Nanobody substitutions against a Pseudictyota dubia GST C-terminal domain-containing protein

A phenylalanine in a loop of the target, touched by the framework, CDR2 and CDR3 of the starting nanobody, is the most distinctive residue of this site. Nearby lie a second loop phenylalanine and a helical surface of mixed hydrophobic and charged side chains. The target is a GST C-terminal domain-containing protein from Pseudictyota dubia, possibly just one domain of it, and the binder is a 119-residue VHH. All structures and binding outcomes here come from computation, not from measurement.

Target sequence: MQRYAAKKAGFYPTDDIDALVCDECCDTLEEFLLKFPFAAKDEEEKKAKRAEFVKGPMTEISKFIEQKIQDAGGKGFVASGPSVADIMLMVNVKSVESGFMDYINTDFYTNYPGITAVTTAMKEHPKVKAYYDSLN

Starting binder: QVQLQESGGGLVQAGGSLRLSCAASGTVDRFTVTGWYRQAPGKQREWVAGILGGEYPSYADFVKGRFTISRDNAKNTVFLQMNSLKPEDTAVYYCNRWHLLYEGLGEPWGKGTQVTVSS

Here is the predicted structure of the unmutated complex.
């Protein structure tokens, strides 16, 4: 569903290989949320579960994403311009940096220069800004 | 199709309390958050608190320990209990929905509800 909306907004690749890469990265970013320990009985359990998530799935996913960005030349997941995968990455990183993900260091992504560069560039990308401006 | 309607604002002295309400219906998917933003004059709208699935609240740092978000599932209403209010909390408070992956699932912004905290 969200990928269909991305196509209508011009954020889904038209090249078949680029679309496969985009879809793989979107699935990986969805996996982050599927594995995220939202449920906890108290703050102590929440802190412990999130620490384990950071050391395990979050690190594994972040390494995978970082490698994909580097393999594509460092400017995003696909060379043709911003895709829905880049937008999902930007939103996921903003969720961590905002403090929405309690007990996870807001500076976690400073260890991932590709992720940092792409998300910073997406915030300033004219097409991305125009899209979010049109939602207001 | 979903409408979000804010209420419960007002004028209160510093240290006081207010309870905001957001009448909202339906859930769009498992990663959709219902919650609150605020906008002070001359500032950008900023996130305050959100609740996922009625059970998983989260808060911006500047309100932790003072604000509590909850959902009454029977009434499809999300509440923001605001305690220990400070003049810095003065803003128009908006209820909205957003997505943890896509962000762009919210309805158009409503009128909001004014909260004014006097010193």

Both chains are numbered sequentially, without an antibody numbering scheme, so that central phenylalanine is the target's F100. Every substitution is made in the binder. Each round is compared with the template, the best design so far, and is carried forward only if it does better.

Introduced into the starting binder, L52F/Y102E is a large predicted setback for binding. In the template, CDR2 residue L52 rests against target F38, while Y102 in CDR3 contacts target Q2 and M88 and hydrogen-bonds to E30. The variant cannot be placed reliably. A glutamate facing E30 would plausibly be repelled, but the extra bulk at 52 may also count.

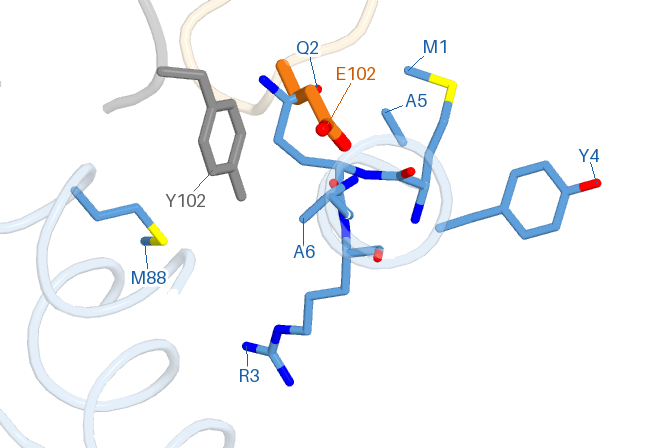
Y102E laid onto the template's pose near target Q2 and M88, with the old side chain in gray, the new one in orange and target residues in blue. In every panel, a dashed line is a polar contact in that particular model; a bond that most other predictions lack is treated as absent in the text.

According to the prediction, Y56F/Y102V makes the binder far worse at holding the target. Y56 in CDR2 lies against target F38 and A39, and phenylalanine keeps its ring but drops its hydroxyl. Valine at 102 has neither the reach of tyrosine nor a group to bond with target E30. No dependable complex emerges, and the two effects cannot be separated.

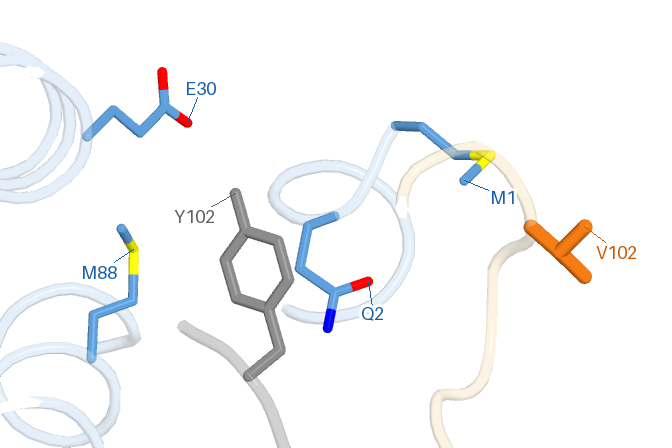
Y102V laid onto the template's pose, with target Q2, E30 and M88.

If Y56L is introduced alone, the computed verdict for binding is severe impairment. The tyrosine's contacts with target F38 and A39 give way to a model with no settled position for the binder. Leucine is still hydrophobic, so this loop seems to need something more specific, probably a broad aromatic face.

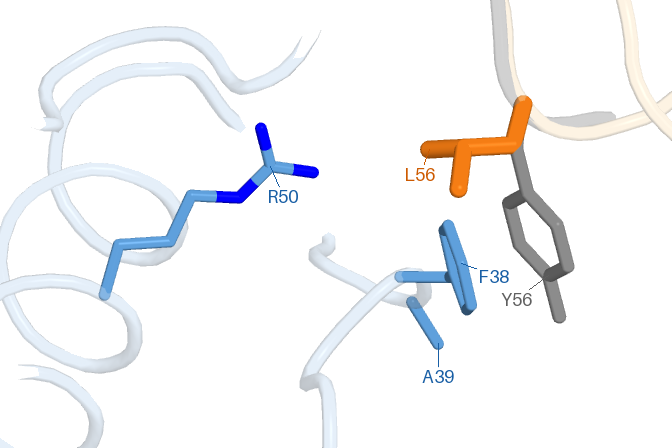
Y56L laid onto the template's pose beside target F38, A39 and R50.

Variant L52Y/L100F shows a large loss in predicted affinity. The binder's L100, in CDR3, sits among target L33, F38 and F100, and L52 also meets F38. With both leucines turned into aromatics, the binding mode becomes uncertain. Crowding around F38 is a reasonable guess, though either ring could be responsible.

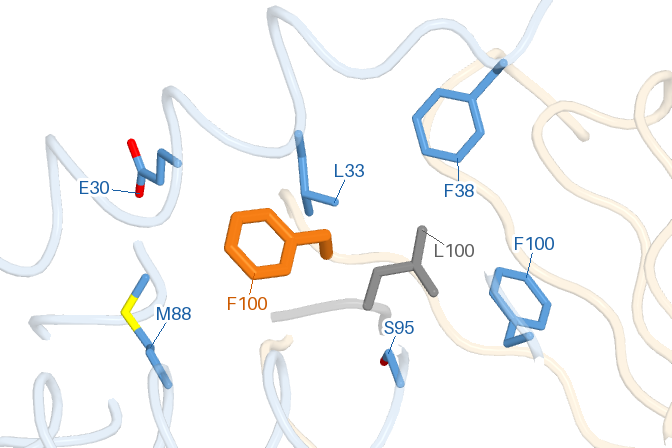
L100F laid onto the template's pose among target L33, F38 and F100.

What E103V/E107D does to modelled binding is improve it, and this variant becomes the template. In CDR3, E103 had touched target V91 and formed a salt bridge with K94. Valine gives up the bridge and nestles against I87, V91 and Y131, a largely nonpolar patch that plausibly suits it better than a carboxylate. E107 had no lasting contact, and D107 only grazes target L135. Elsewhere, binder W47 reaches target G99, and the backbones of binder P57 and G104 bond to target K46 and Y131, respectively. The contacts point toward the valine, but it is not tested alone.

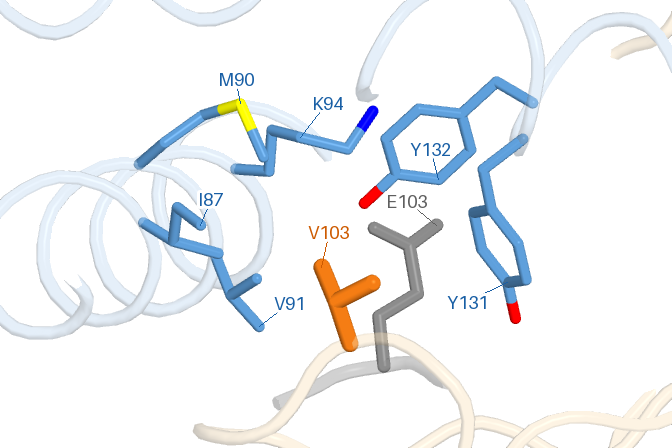
E103V with target I87, V91, K94 and Y131.

Introduced into this new template, Y59N/G104M is a predicted improvement for binding and is carried forward too. Position 59 in CDR2 only brushes target D102, as tyrosine or as asparagine. In CDR3, the backbone bond from G104 to target Y131 gives way to a faint touch by methionine. Binder L101 picks up target N92, while P57 loses its bond to K46. These contacts do not explain the gain.

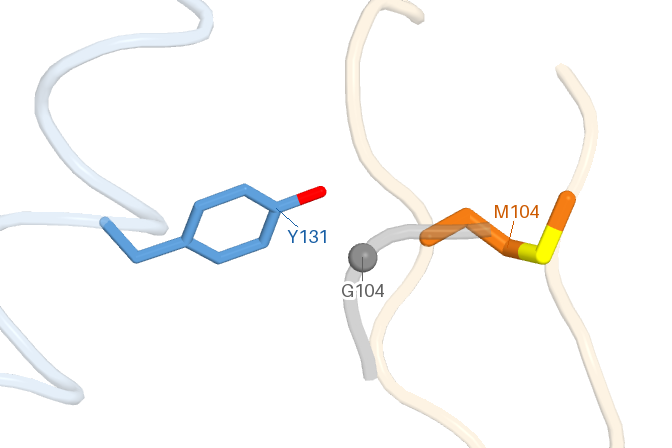
G104M next to target Y131.

According to the prediction, F31I leaves the binder much worse at holding the target. In the template, this CDR1 phenylalanine spans target L33, L34 and F38, whereas isoleucine keeps only L33. The shorter, branched side chain apparently cannot stretch from the helix to the neighboring loop.

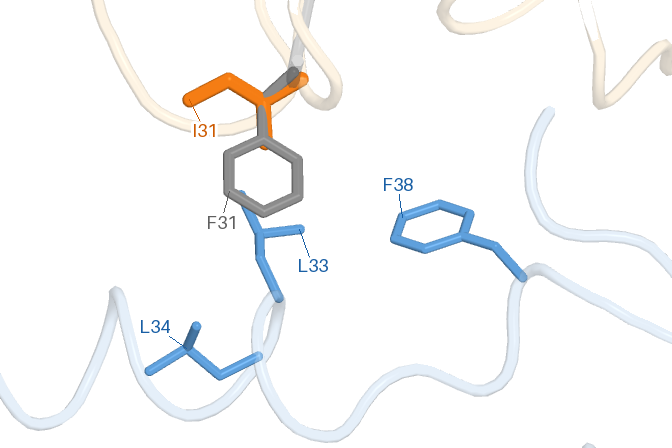
F31I with target L33, L34 and F38.

If F31M/L100Q is introduced, the predicted verdict is again severe impairment, this time without a trustworthy placement. Methionine removes the ring that covers target L33, L34 and F38. Glutamine puts a polar amide where the binder's L100 meets target L33, F38, F100 and M101. Both changes probably weaken the same hydrophobic cluster, in unknown shares.

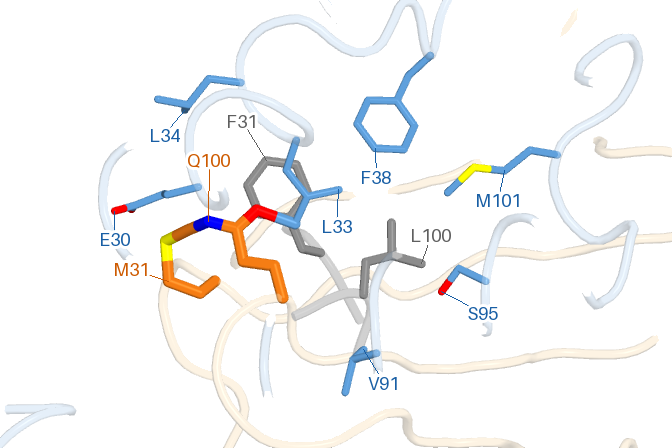
F31M/L100Q with target L33, L34, F38 and M101.

Variant P108G gives a loss in computed affinity. The proline, late in CDR3, just skims target L135, and glycine makes no persistent contact. Farther away, binder L100 loses target M101 and binder L101 loses N92. Glycine may leave the loop too loose to hold those residues in place.

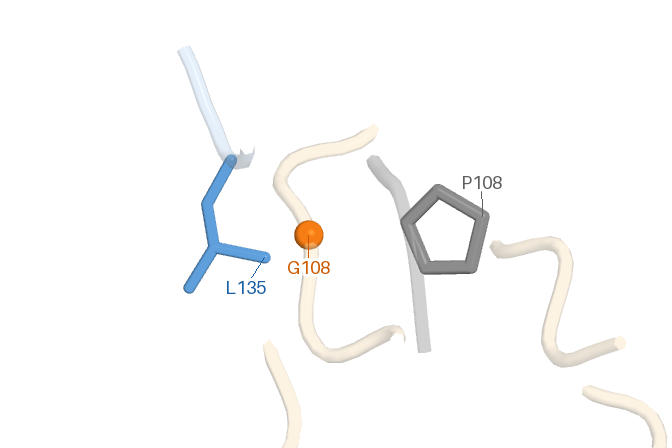
P108G near target L135.

What Y56R/S58G is expected to do to binding is reduce it. Y56 had covered target F38 and A39, and the arginine instead forms a salt bridge with target D102. S58, also in CDR2, had rested on target F100 and hydrogen-bonded to its backbone and to D102; glycine only brushes S98 and F100. The binder shifts, with its R30 arriving at target F38 as L52 leaves for M101, and its K64 losing a salt bridge to D102. The new charge pair seems poor compensation for what is given up.

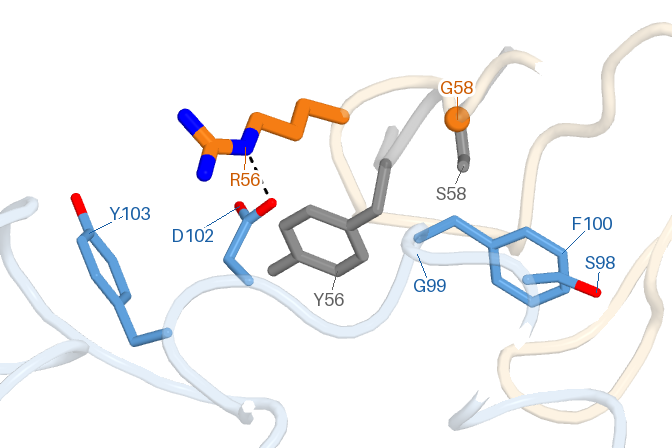
Y56R/S58G near target F100 and D102, with the old binder laid onto the new pose.

Introduced into the template, L105M is a neutral change for predicted binding and is not kept. The CDR3 leucine hardly meets target Y131, while the methionine bonds to it through the backbone. Binder V103 gains target Q2 and M88, and M104 gains Y132, but binder F31, L100 and L101 lose target F38, M101 and L29, respectively. The gains and losses appear to cancel.

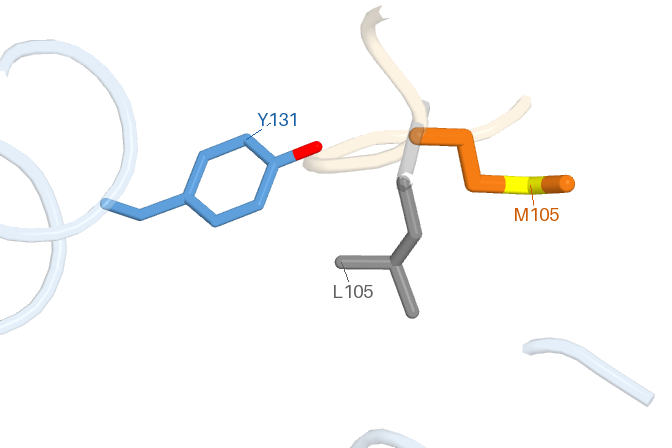
L105M beside target Y131.

According to the prediction, S58G/D107Y makes the binder no better or worse at holding the target, so the template stands. Glycine again trades the serine's hydrogen bonds for light contact around target F100, and position 107 moves from grazing L135 to grazing N136. In the shifted pose, binder N59 and Y56 bond to the backbones of target S98 and F38, and W47 reaches K94, while contacts with G99, A39 and D102 are lost. The serine is evidently replaceable in this combination, perhaps because other bonds take over.

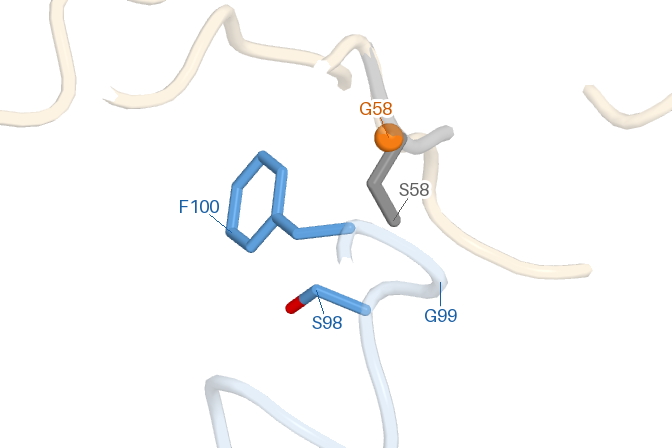
S58G by target S98, G99 and F100, with the old binder laid onto the new pose.

If S58Y/Y102T is introduced, the modelled verdict for binding is heavy impairment, and no credible complex forms. Tyrosine may be too large for the place that S58 occupies against target F100 and D102. Threonine removes the long aromatic side chain that met target Q2, E30 and M88 in the starting design. As in the earlier rounds that changed Y102, the second substitution prevents a clean attribution.

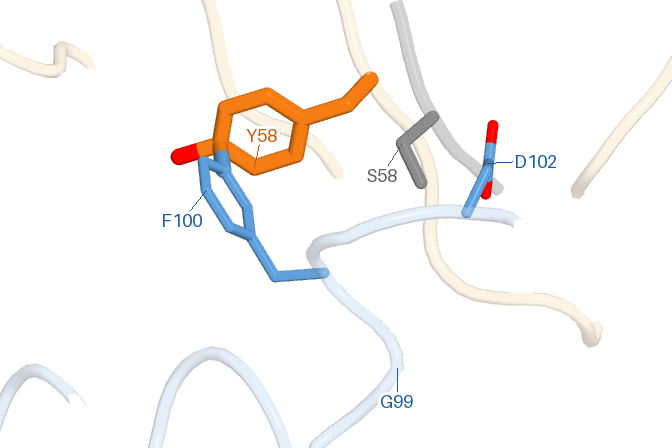
S58Y with target G99, F100 and D102.

Variant L100N suffers a large loss in predicted affinity. The leucine is surrounded by target L33, F38, F100 and M101, and with asparagine the binder finds no convincing position. Since the two side chains are similar in size, the likely cause is a polar amide in a nonpolar pocket. The earlier glutamine variant fits this reading, and the phenylalanine variant hints that shape matters as well.

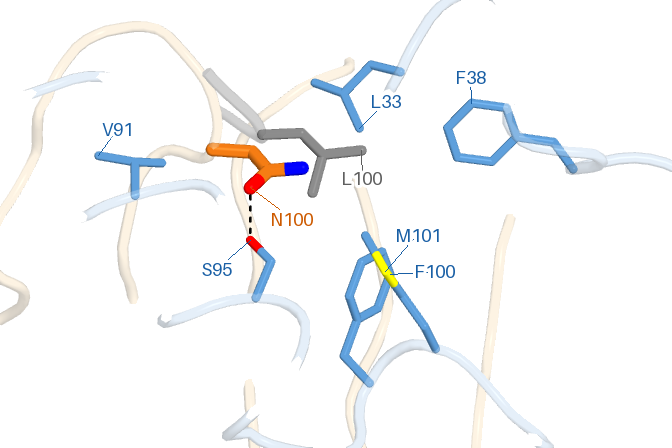
L100N among target L33, F38, F100 and M101.

What P108K does to computed binding is improve it, making this variant the template. The proline had skimmed target L135, and lysine only skims L135 and N136. The larger changes lie elsewhere in CDR3: binder W98 settles against target V91, K94 and S95, while binder L100 lets go of target F100 and binder L101 of L29 and M88. The benefit is probably indirect, through a reseated loop. Removing proline cannot be the whole reason, since glycine here was unfavorable.

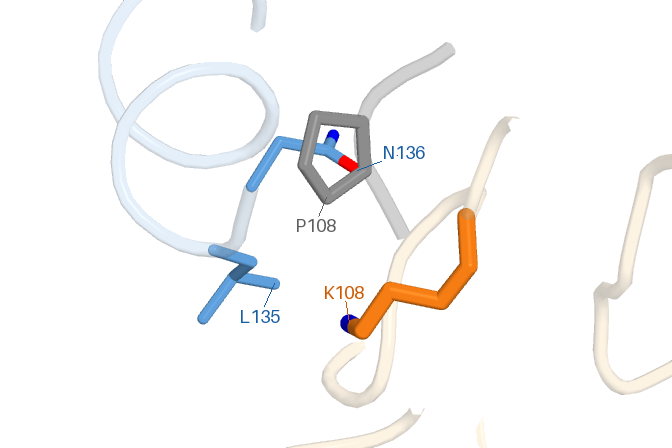
P108K near target L135 and N136, with the old binder laid onto the new pose.

Introduced into this template, I51V/Y56R is a predicted setback for binding. I51 in CDR2 has only marginal contact with target F100, and valine has none that lasts. Arginine once more abandons target F38 and A39, now for a salt bridge with E43, and binder L100 loses target M101. Both arginine variants carry a second change, but together with Y56L they suggest that the ring is worth more here than a charge pair.

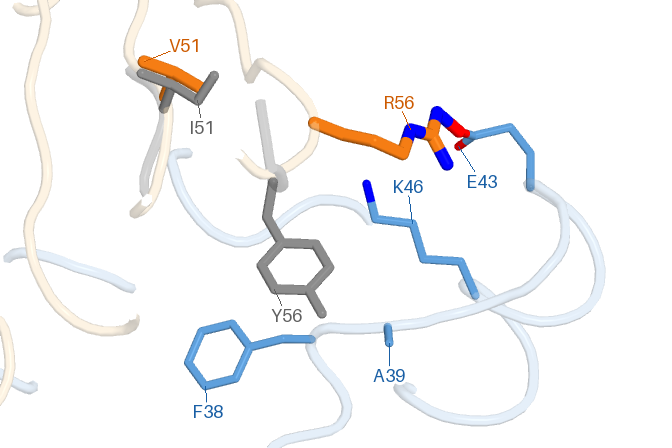
I51V/Y56R with target F38, A39 and E43.

According to the prediction, L52W makes the binder worse at holding the target. Leucine contacts target F38 and F100, and tryptophan keeps both and adds M101. However, binder L100 loses F38 and M101, and W98 loses target K94. The large indole seems to gain its ground by displacing CDR3, which also fits the earlier variants with aromatics at 52.

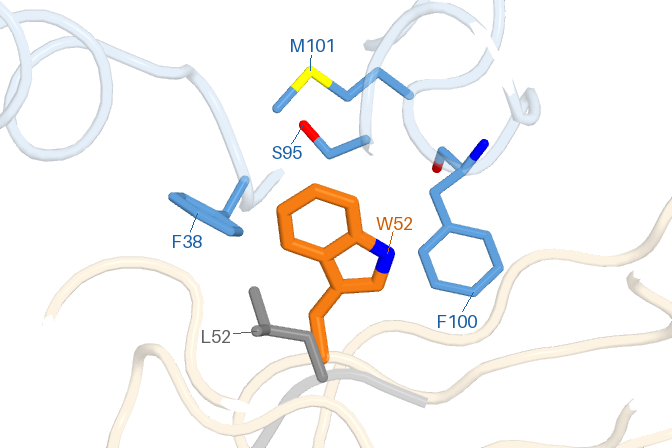
L52W with target F38, F100 and M101.

If M104G/K108P is introduced, undoing two accepted substitutions, the expected verdict is severe impairment. In the current template, M104 is deeply engaged with target Q2, A5, A6, F11, V84 and Y131, and its backbone bonds to Q2 and Y131. Glycine retains only the bond to Y131. Proline loses the lysine's light touch on target L135 and N136, and binder W98 comes away from V91, K94 and S95, although binder L101 regains M88. Because methionine made little contact when first introduced, it may depend on the loop arrangement that comes with K108.

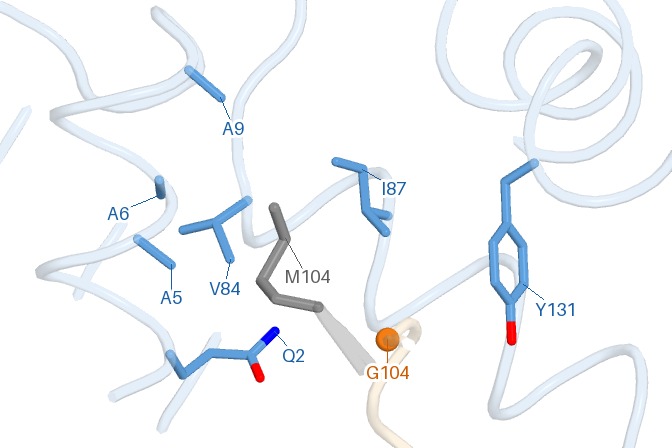
M104G with target Q2, A5, A6, V84 and Y131.

The best design overall carries Y59N/E103V/G104M/E107D/P108K. It is predicted to bind far better than the starting nanobody, and its interface is modelled with confidence.

Final binder: QVQLQESGGGLVQAGGSLRLSCAASGTVDRFTVTGWYRQAPGKQREWVAGILGGEYPSNADFVKGRFTISRDNAKNTVFLQMNSLKPEDTAVYYCNRWHLLYVMLGDKWGKGTQVTVSS

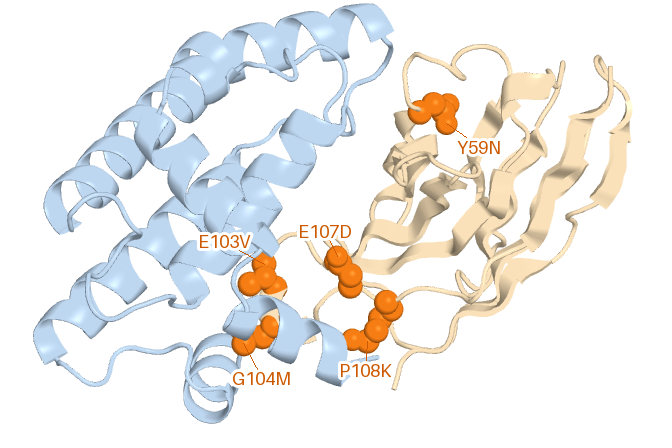
The whole final complex, with the target in pale blue, the binder in pale orange and the side chains that differ from the start as orange spheres.

The predictions favor a binder that closely covers the target's hydrophobic cluster of L33, F38, F100 and M101. That means aromatic rings at binder positions 31 and 56 and leucines at 52 and 100, with framework W47 and a small residue at 58 against the F100 loop. Tyrosine is the safest choice at 102, although it is never changed alone.

On the target's helices, the models favor a compact hydrophobic residue at binder position 103 against I87, M88 and V91, and a long one at 104 reaching toward A5, A6, F11 and V84. Lysine at 108 accompanies the seating of binder W98 on target V91, K94 and S95, and D107 ends up in a salt bridge with K94. The changes to avoid, by these predictions, are polar side chains at 100, added bulk at 52, glycine at 108, and giving up the ring at 31 or 56, even in exchange for a salt bridge at 56.